The target is an HTH arsR-type domain-containing protein from Candidatus Solincola, possibly a single domain of it.

Target sequence: MIGNPCGVNEGTDTECPGDRLLHLPDIDEQALAAAADTHKALSDETRLKILAYLQGGELCVCEIVEALGKPQSTVSHHLFLLQNAGLIRSRKQGRWIMYSINDEVFDQRSVFLGGAVS

Starting minibinder: SWRELFEKMSKEQLDALVFAIMGNREIGREQFKKAGGEVELFEKIIEAMEEDKEIVMEMFDVLMEKFPQ

Folding the sequences together gives this model.
Amino acid sequence: MIGNPCGVNEGTDTECPGDRLLHLPDIDEQALAAAADTHKALSDETRLKILAYLQGGELCVCEIVEALGKPQSTVSHHLFLLQNAGLIRSRKQGRWIMYSINDEVFDQRSVFLGGAVS
Amino acid sequence: SWRELFEKMSKEQLDALVFAIMGNREIGREQFKKAGGEVELFEKIIEAMEEDKEIVMEMFDVLMEKFPQ
Repeated sequence: MIGNPCGVNEGTDTECPGDRLLHLPDIDEQALAAAADTHKALSDETRLKILAYLQGGELCVCEIVEALGKPQSTVSHHLFLLQNAGLIRSRKQGRWIMYSINDEVFDQRSVFLGGAVS
Repeated sequence: SWRELFEKMSKEQLDALVFAIMGNREIGREQFKKAGGEVELFEKIIEAMEEDKEIVMEMFDVLMEKFPQ
């Protein structure tokens, strides 16, 4: 049985449950695609650092650049990727753009970052 | 074509486009004009970027290649 974990036509009490498909969860394909995009945006150490910094509060581009020690264009690129994935929001404050965590996404506690920053 | 356009721009013009797409179009427009850019061109670029995010990615590629600091 080891070489055939889901065998067919075995004639024993130990059958592959042919009705297991009736117990599978329904999948929301749109939500699944959004989750995949989120994980792609999270798959970068610099972007994870940005998110960790923003868990402590709203920051402007210059503060993020200073904290990371990276060129502003590189930081803006990461911020665009995070914003496009819906992970952060921006707002105007005078002539500056302030960034913050999108609480709606992170309130679900899908949280590798919640454990990393407490 | 978009890449060729961005490659001809100054850092100041590219930075203004970044401001515009990151949520302050009015400041971006002002900065683009101050950097010697034409407002009609600015509007065409921003409208194209709103319709096709790959154009934004091309702009960032150029910005980071030309001005890596």

All structures and effects described here come from computational prediction, and none has been measured.

Problem: The first variant changes the binder's phenylalanine 19 to methionine and isoleucine 27 to leucine. Phe19, in helix 2, rests on the target's Ile97, and Ile27, in helix 3, on its Arg95. What happens?

Solution: The variant is predicted to bind more tightly and becomes the parent, the best design so far. Both new residues keep the same partners. They may fit better, but neither mutation can be credited alone.

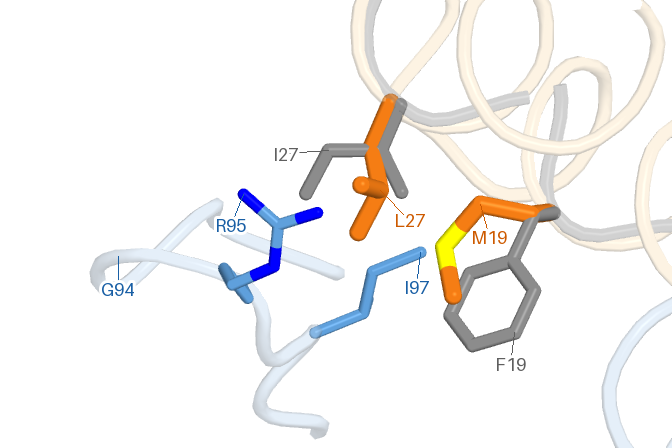
Phenylalanine 19 to methionine and isoleucine 27 to leucine near target Arg95 and Ile97, with old side chains gray, new ones orange and target residues blue. Only one of the repeated predictions is pictured each time, with dashes for its possible hydrogen bonds; the description keeps to bonds found in a majority of the models.

Problem: Met19 now lies against the target's Ile97. What does methionine 19 to glutamine do?

Solution: It is predicted to be harmless but no improvement, so the parent stays. The polar glutamine finds no lasting partner, suggesting that the Ile97 contact contributes little in this pose.

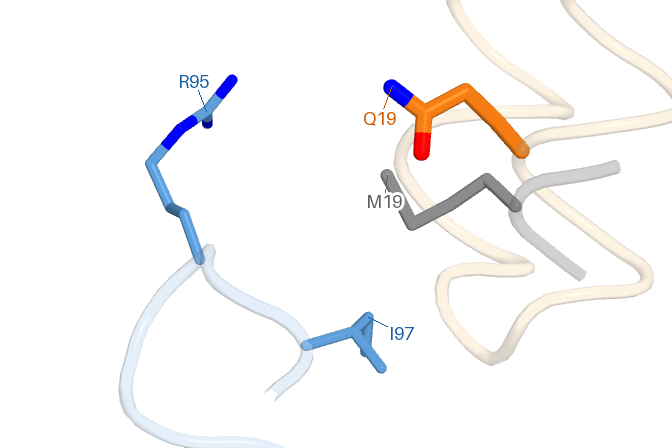
Methionine 19 to glutamine, with target Arg95 and Ile97.

Problem: Met22, in helix 2, packs against the target's Leu79, Phe80 and Tyr99, and its backbone hydrogen-bonds to target Ser90. How does methionine 22 to isoleucine fare?

Solution: This variant is a poorer predicted binder and cannot be placed reliably on the target. Isoleucine is also hydrophobic, but it is shorter and branches near the backbone, so it probably fills this patch less well.

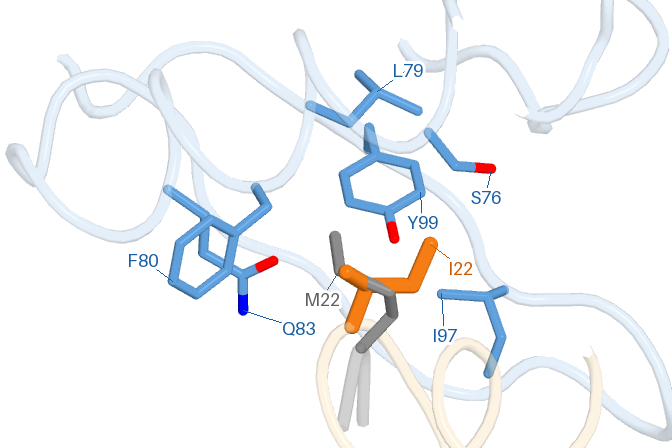
Methionine 22 to isoleucine, with target Leu79, Phe80 and Tyr99.

Problem: Met64, in helix 5, touches the target's Ser73, Thr74 and His77. What follows from methionine 64 to leucine?

Solution: Predicted binding is about the same, and the parent is kept. Leucine holds Ser73 and His77 but misses Thr74, while the binder's Asn24 leaves target Lys92. Neither lost contact seems essential.

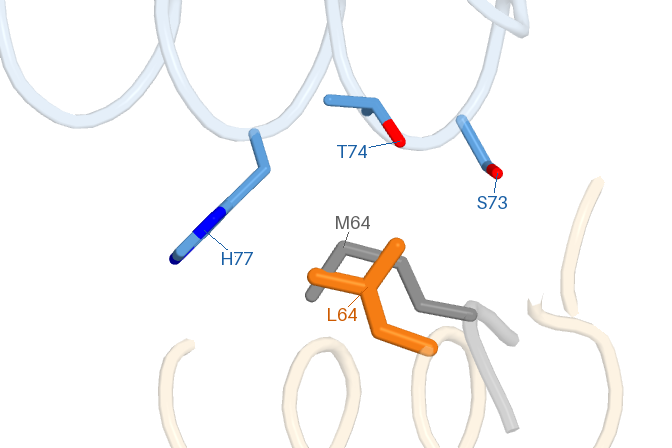
Methionine 64 to leucine, with target Ser73, Thr74 and His77.

Problem: At the same site, facing target Ser73, Thr74 and His77, what about methionine 64 to aspartate?

Solution: The mutation is predicted to destabilize the complex, and the pose becomes uncertain. Since leucine is tolerated, the site probably needs nonpolar bulk. A short, charged side chain offers little packing and is costly to take out of water.

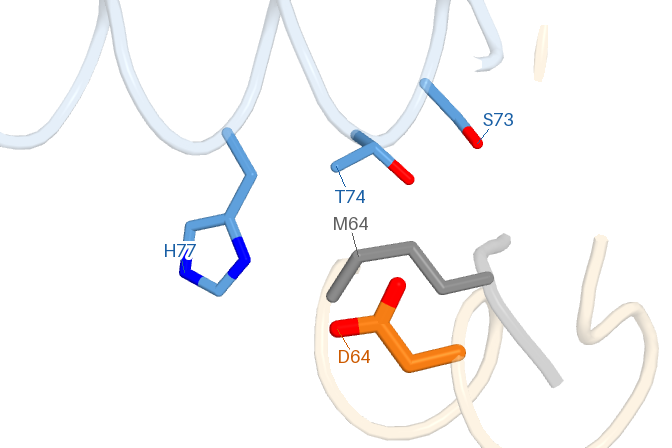
Methionine 64 to aspartate, with target Ser73, Thr74 and His77.

Problem: Asn24, in the loop after helix 2, touches the target's Lys92, and Lys53, in helix 5, grazes its Asn84. What is the effect of asparagine 24 to arginine with lysine 53 to asparagine?

Solution: The variant is predicted to bind more weakly, with no dependable pose. Arginine could be repelled by the target's Lys92 and Arg95, although either mutation may be responsible.

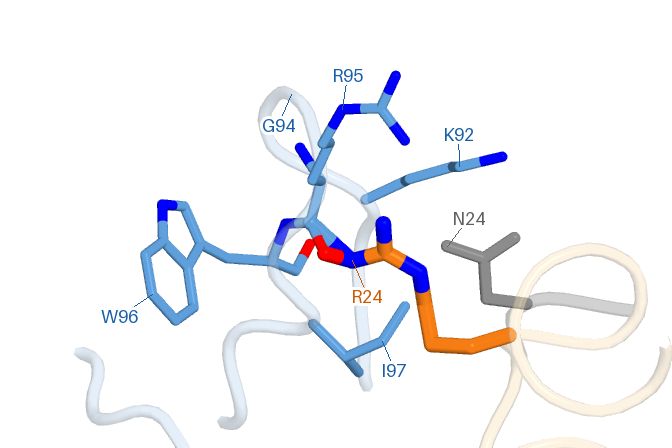
Asparagine 24 to arginine, with target Lys92, Arg95 and Trp96.

Problem: Glu30, in helix 3, has no steady target contact in the parent, while Phe60, in helix 5, lies on the target's Ser76, His77 and Phe80. How do glutamate 30 to arginine and phenylalanine 60 to asparagine fare together?

Solution: The pair is strongly disfavored by the calculation, which finds no convincing pose. Losing the aromatic ring against His77 and Phe80 is the likelier cause, but the added positive charge may contribute.

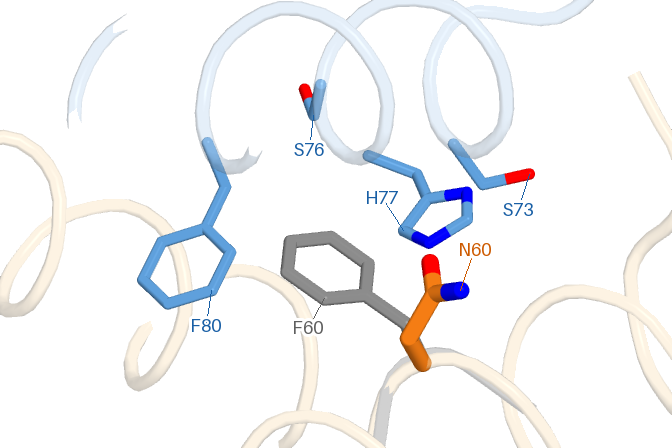
Phenylalanine 60 to asparagine, laid onto the parent's pose, with target Ser76, His77 and Phe80.

Problem: The parent still has Glu30, with no regular partner on the target. What does glutamate 30 to proline do?

Solution: The variant is predicted to bind far more tightly and becomes the parent. Proline makes no steady contact either, but the binder shifts. Its Asp15 now hydrogen-bonds to target Ser73, Met19 meets Gln72, and Met22 reaches Ser76. Meanwhile, binder Asn24, Met57 and Leu63 leave Lys92, Leu81 and Ser73, respectively. Proline restricts the backbone and may reshape helix 3, letting helix 2 settle more closely against the target.

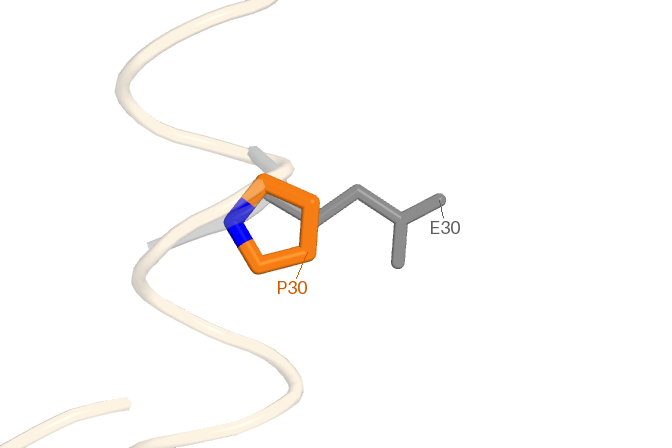
Glutamate 30 to proline, with the old binder laid onto the new pose and no target residue near enough to draw.

Problem: Met19 now packs against the target's Gln72. What happens when methionine 19 to phenylalanine restores the starting residue?

Solution: The result is a much poorer predicted binder. The ring finds no stable contact and the pose moves. Binder Asp15 loses its bond to Ser73, and Met22 loses Ser76 and its backbone bond to Tyr99. Met57 and Leu63 regain their old partners. This pose seems to need a slimmer, more flexible side chain at 19.

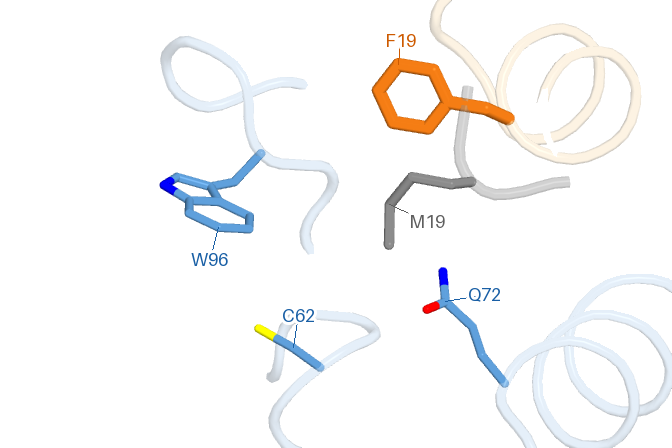
Methionine 19 to phenylalanine, with target Cys62, Gln72 and Trp96.

Problem: Asp15, in helix 2, hydrogen-bonds to the target's Ser73. How does aspartate 15 to methionine compare?

Solution: It is predicted to be very harmful. Methionine packs on Gln72 and Ser73 but cannot replace the hydrogen bond. Binder Met19 loses Gln72, and Met22 loses Ser76 and its bond to Tyr99. Contacts gained with target Ile97, Leu81 and Ser73 do not compensate, suggesting that the aspartate helps hold helix 2 in position.

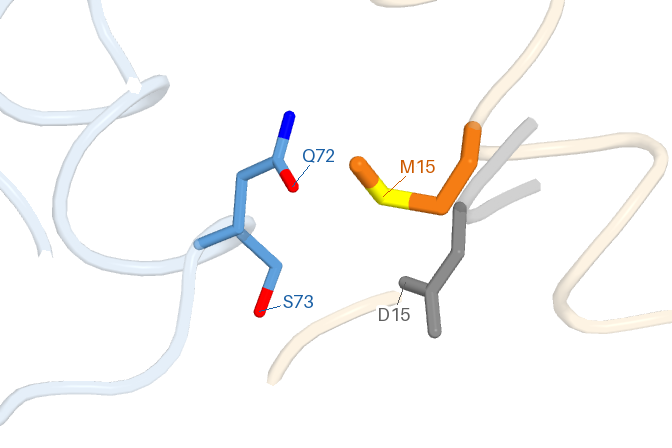
Aspartate 15 to methionine, with target Gln72 and Ser73.

Problem: Met22 covers the target's Ser76, Leu79 and Phe80 and makes a backbone bond to Tyr99, while Asn24 rests on target Arg95 and Trp96. What comes of methionine 22 to isoleucine plus asparagine 24 to glutamate?

Solution: The variant is predicted to bind much more weakly. Ile22 keeps its other contacts but misses Leu79, and Glu24 only brushes Ile97. The binder shifts, gaining some packing elsewhere but losing the Asp15 bond, the Met19 contact and the backbone bond between its Gly23 and target Ile97. Isoleucine's shorter reach may again matter, though the two effects cannot be separated.

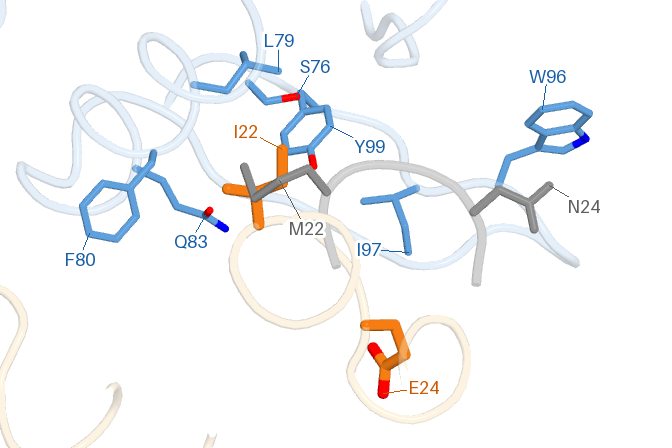
Methionine 22 to isoleucine and asparagine 24 to glutamate, with target Leu79, Phe80, Trp96 and Ile97.

Problem: Ile21, in helix 2, makes glancing contact with the target's Ile97, and Asn24 sits against its Arg95 and Trp96. What about isoleucine 21 to phenylalanine with asparagine 24 to tyrosine?

Solution: Together they are predicted to destabilize the complex greatly, leaving its geometry in doubt. Either ring could crowd the binder's turn beside the target's strand.

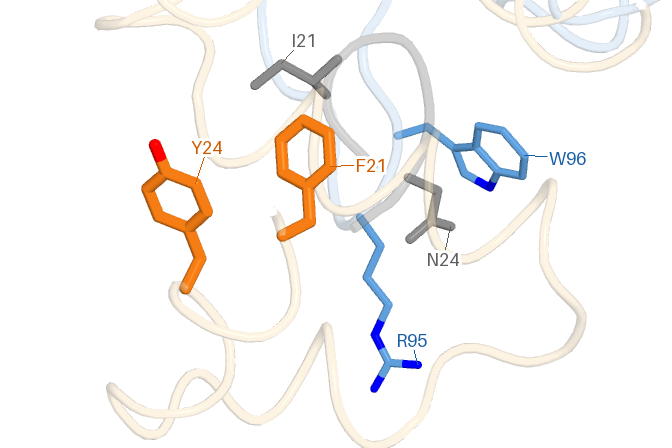
Asparagine 24 to tyrosine and isoleucine 21 to phenylalanine, laid onto the parent's pose, with target Arg95 and Trp96.

Problem: Gly23, at the end of helix 2, bonds backbone to backbone with the target's Ile97, and Asn24 touches its Arg95 and Trp96. How do glycine 23 to tyrosine and asparagine 24 to phenylalanine fare?

Solution: This is a far poorer predicted binder, without a trustworthy pose. Glycine allows close backbone approach and unusual turns, which tyrosine would probably hinder. The ring at 24 may also contribute.

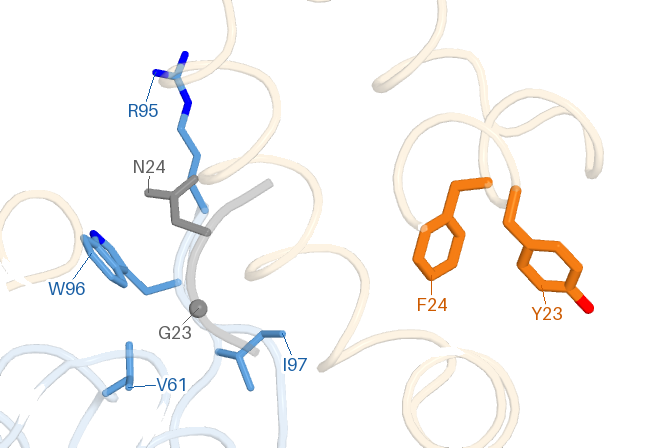
Glycine 23 to tyrosine and asparagine 24 to phenylalanine, laid onto the parent's pose, with target Val61, Arg95, Trp96 and Ile97.

Problem: Val18, in helix 2, leans on the target's Ser73. What does valine 18 to serine do?

Solution: The mutation is predicted to be helpful, and this variant becomes the parent. Serine keeps the Ser73 contact and adds a hydrogen bond to Gln72. A small hydroxyl group appears to suit this polar spot better than valine's methyl groups.

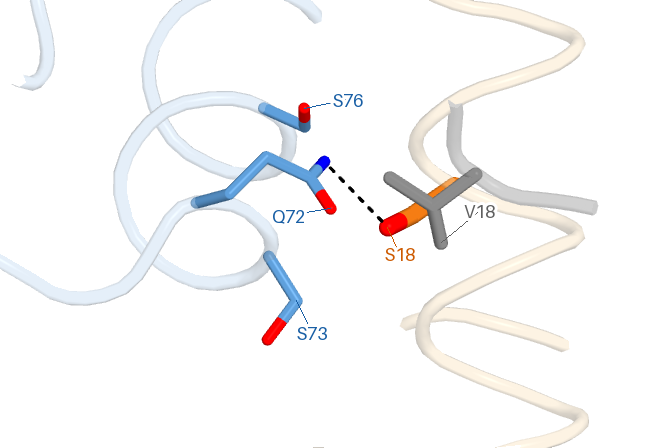
Valine 18 to serine, with target Gln72, Ser73 and Ser76.

Problem: Met22 contacts the target's Ser76, Leu79, Phe80 and Tyr99, and Asn24 its Arg95 and Trp96. What follows from methionine 22 to aspartate with asparagine 24 to tyrosine?

Solution: The calculation strongly disfavors the variant and cannot place it with confidence. A charge in the largely hydrophobic patch is a plausible cause, but Tyr24 also appears in an earlier disfavored pair and may share responsibility.

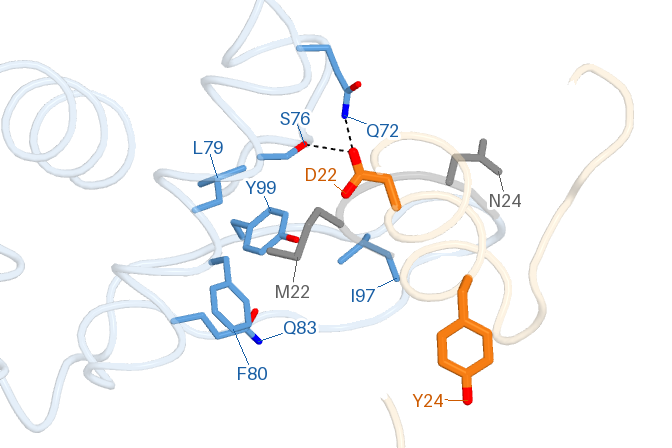
Methionine 22 to aspartate and asparagine 24 to tyrosine, with target Leu79, Phe80, Ile97 and Tyr99.

Problem: Glu26, near the start of helix 3, packs against the target's Arg95. What is the effect of glutamate 26 to proline?

Solution: Predicted binding is essentially unchanged, so the parent stays. Proline also touches Arg95 and is often tolerated in a helix's first turn. The negative charge seems dispensable here.

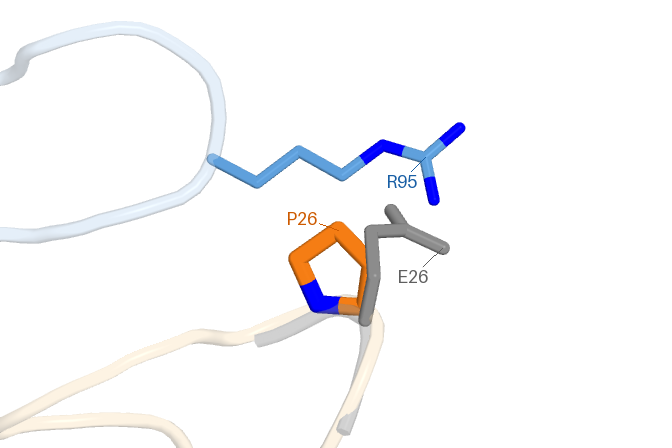
Glutamate 26 to proline, with target Arg95.

The best design carries phenylalanine 19 to methionine, isoleucine 27 to leucine, glutamate 30 to proline and valine 18 to serine. It is predicted to bind far more tightly than the starting design, with a confidently modelled interface.

Final minibinder: SWRELFEKMSKEQLDALSMAIMGNRELGRPQFKKAGGEVELFEKIIEAMEEDKEIVMEMFDVLMEKFPQ

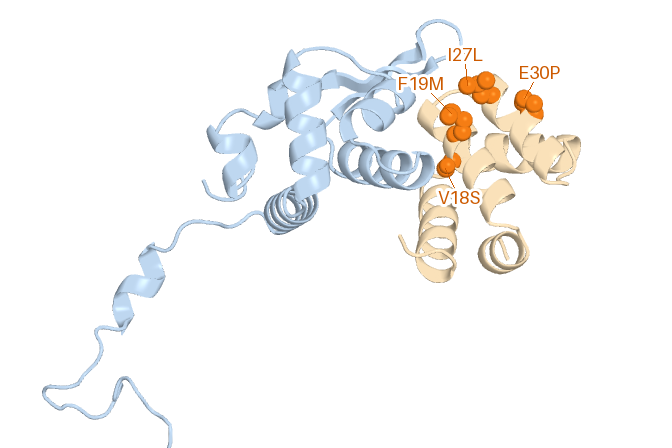
The whole final complex, with the target pale blue, the binder pale orange and side chains that differ from the start as orange spheres.

The predictions favor a binder that covers the hydrophobic patch around the target's Phe80. Long, unbranched Met22 reaches Leu79, Phe80 and Tyr99, while Phe60 lies across His77 and Phe80, flanked by Lys53, Val56 and Met57. Position 64 takes methionine or leucine against His77. At the target's polar Gln72 and Ser73, the calculation favors short hydrogen-bonding side chains, Asp15 and Ser18, beside a flexible Met19.

Along the target's strands, binder residues 22 and 23 make backbone bonds to Tyr99 and Ile97, and Asn24 and Leu27 rest on Trp96. Pro30 appears to support this pose without steady contact of its own.

The predictions argue against isoleucine at 22, aspartate at 64, methionine at 15 and, in this pose, phenylalanine at 19. They also counsel caution with polar residues at 22 or 60, rings at 21 or 23, and any replacement of Asn24, although that evidence comes only from paired mutations.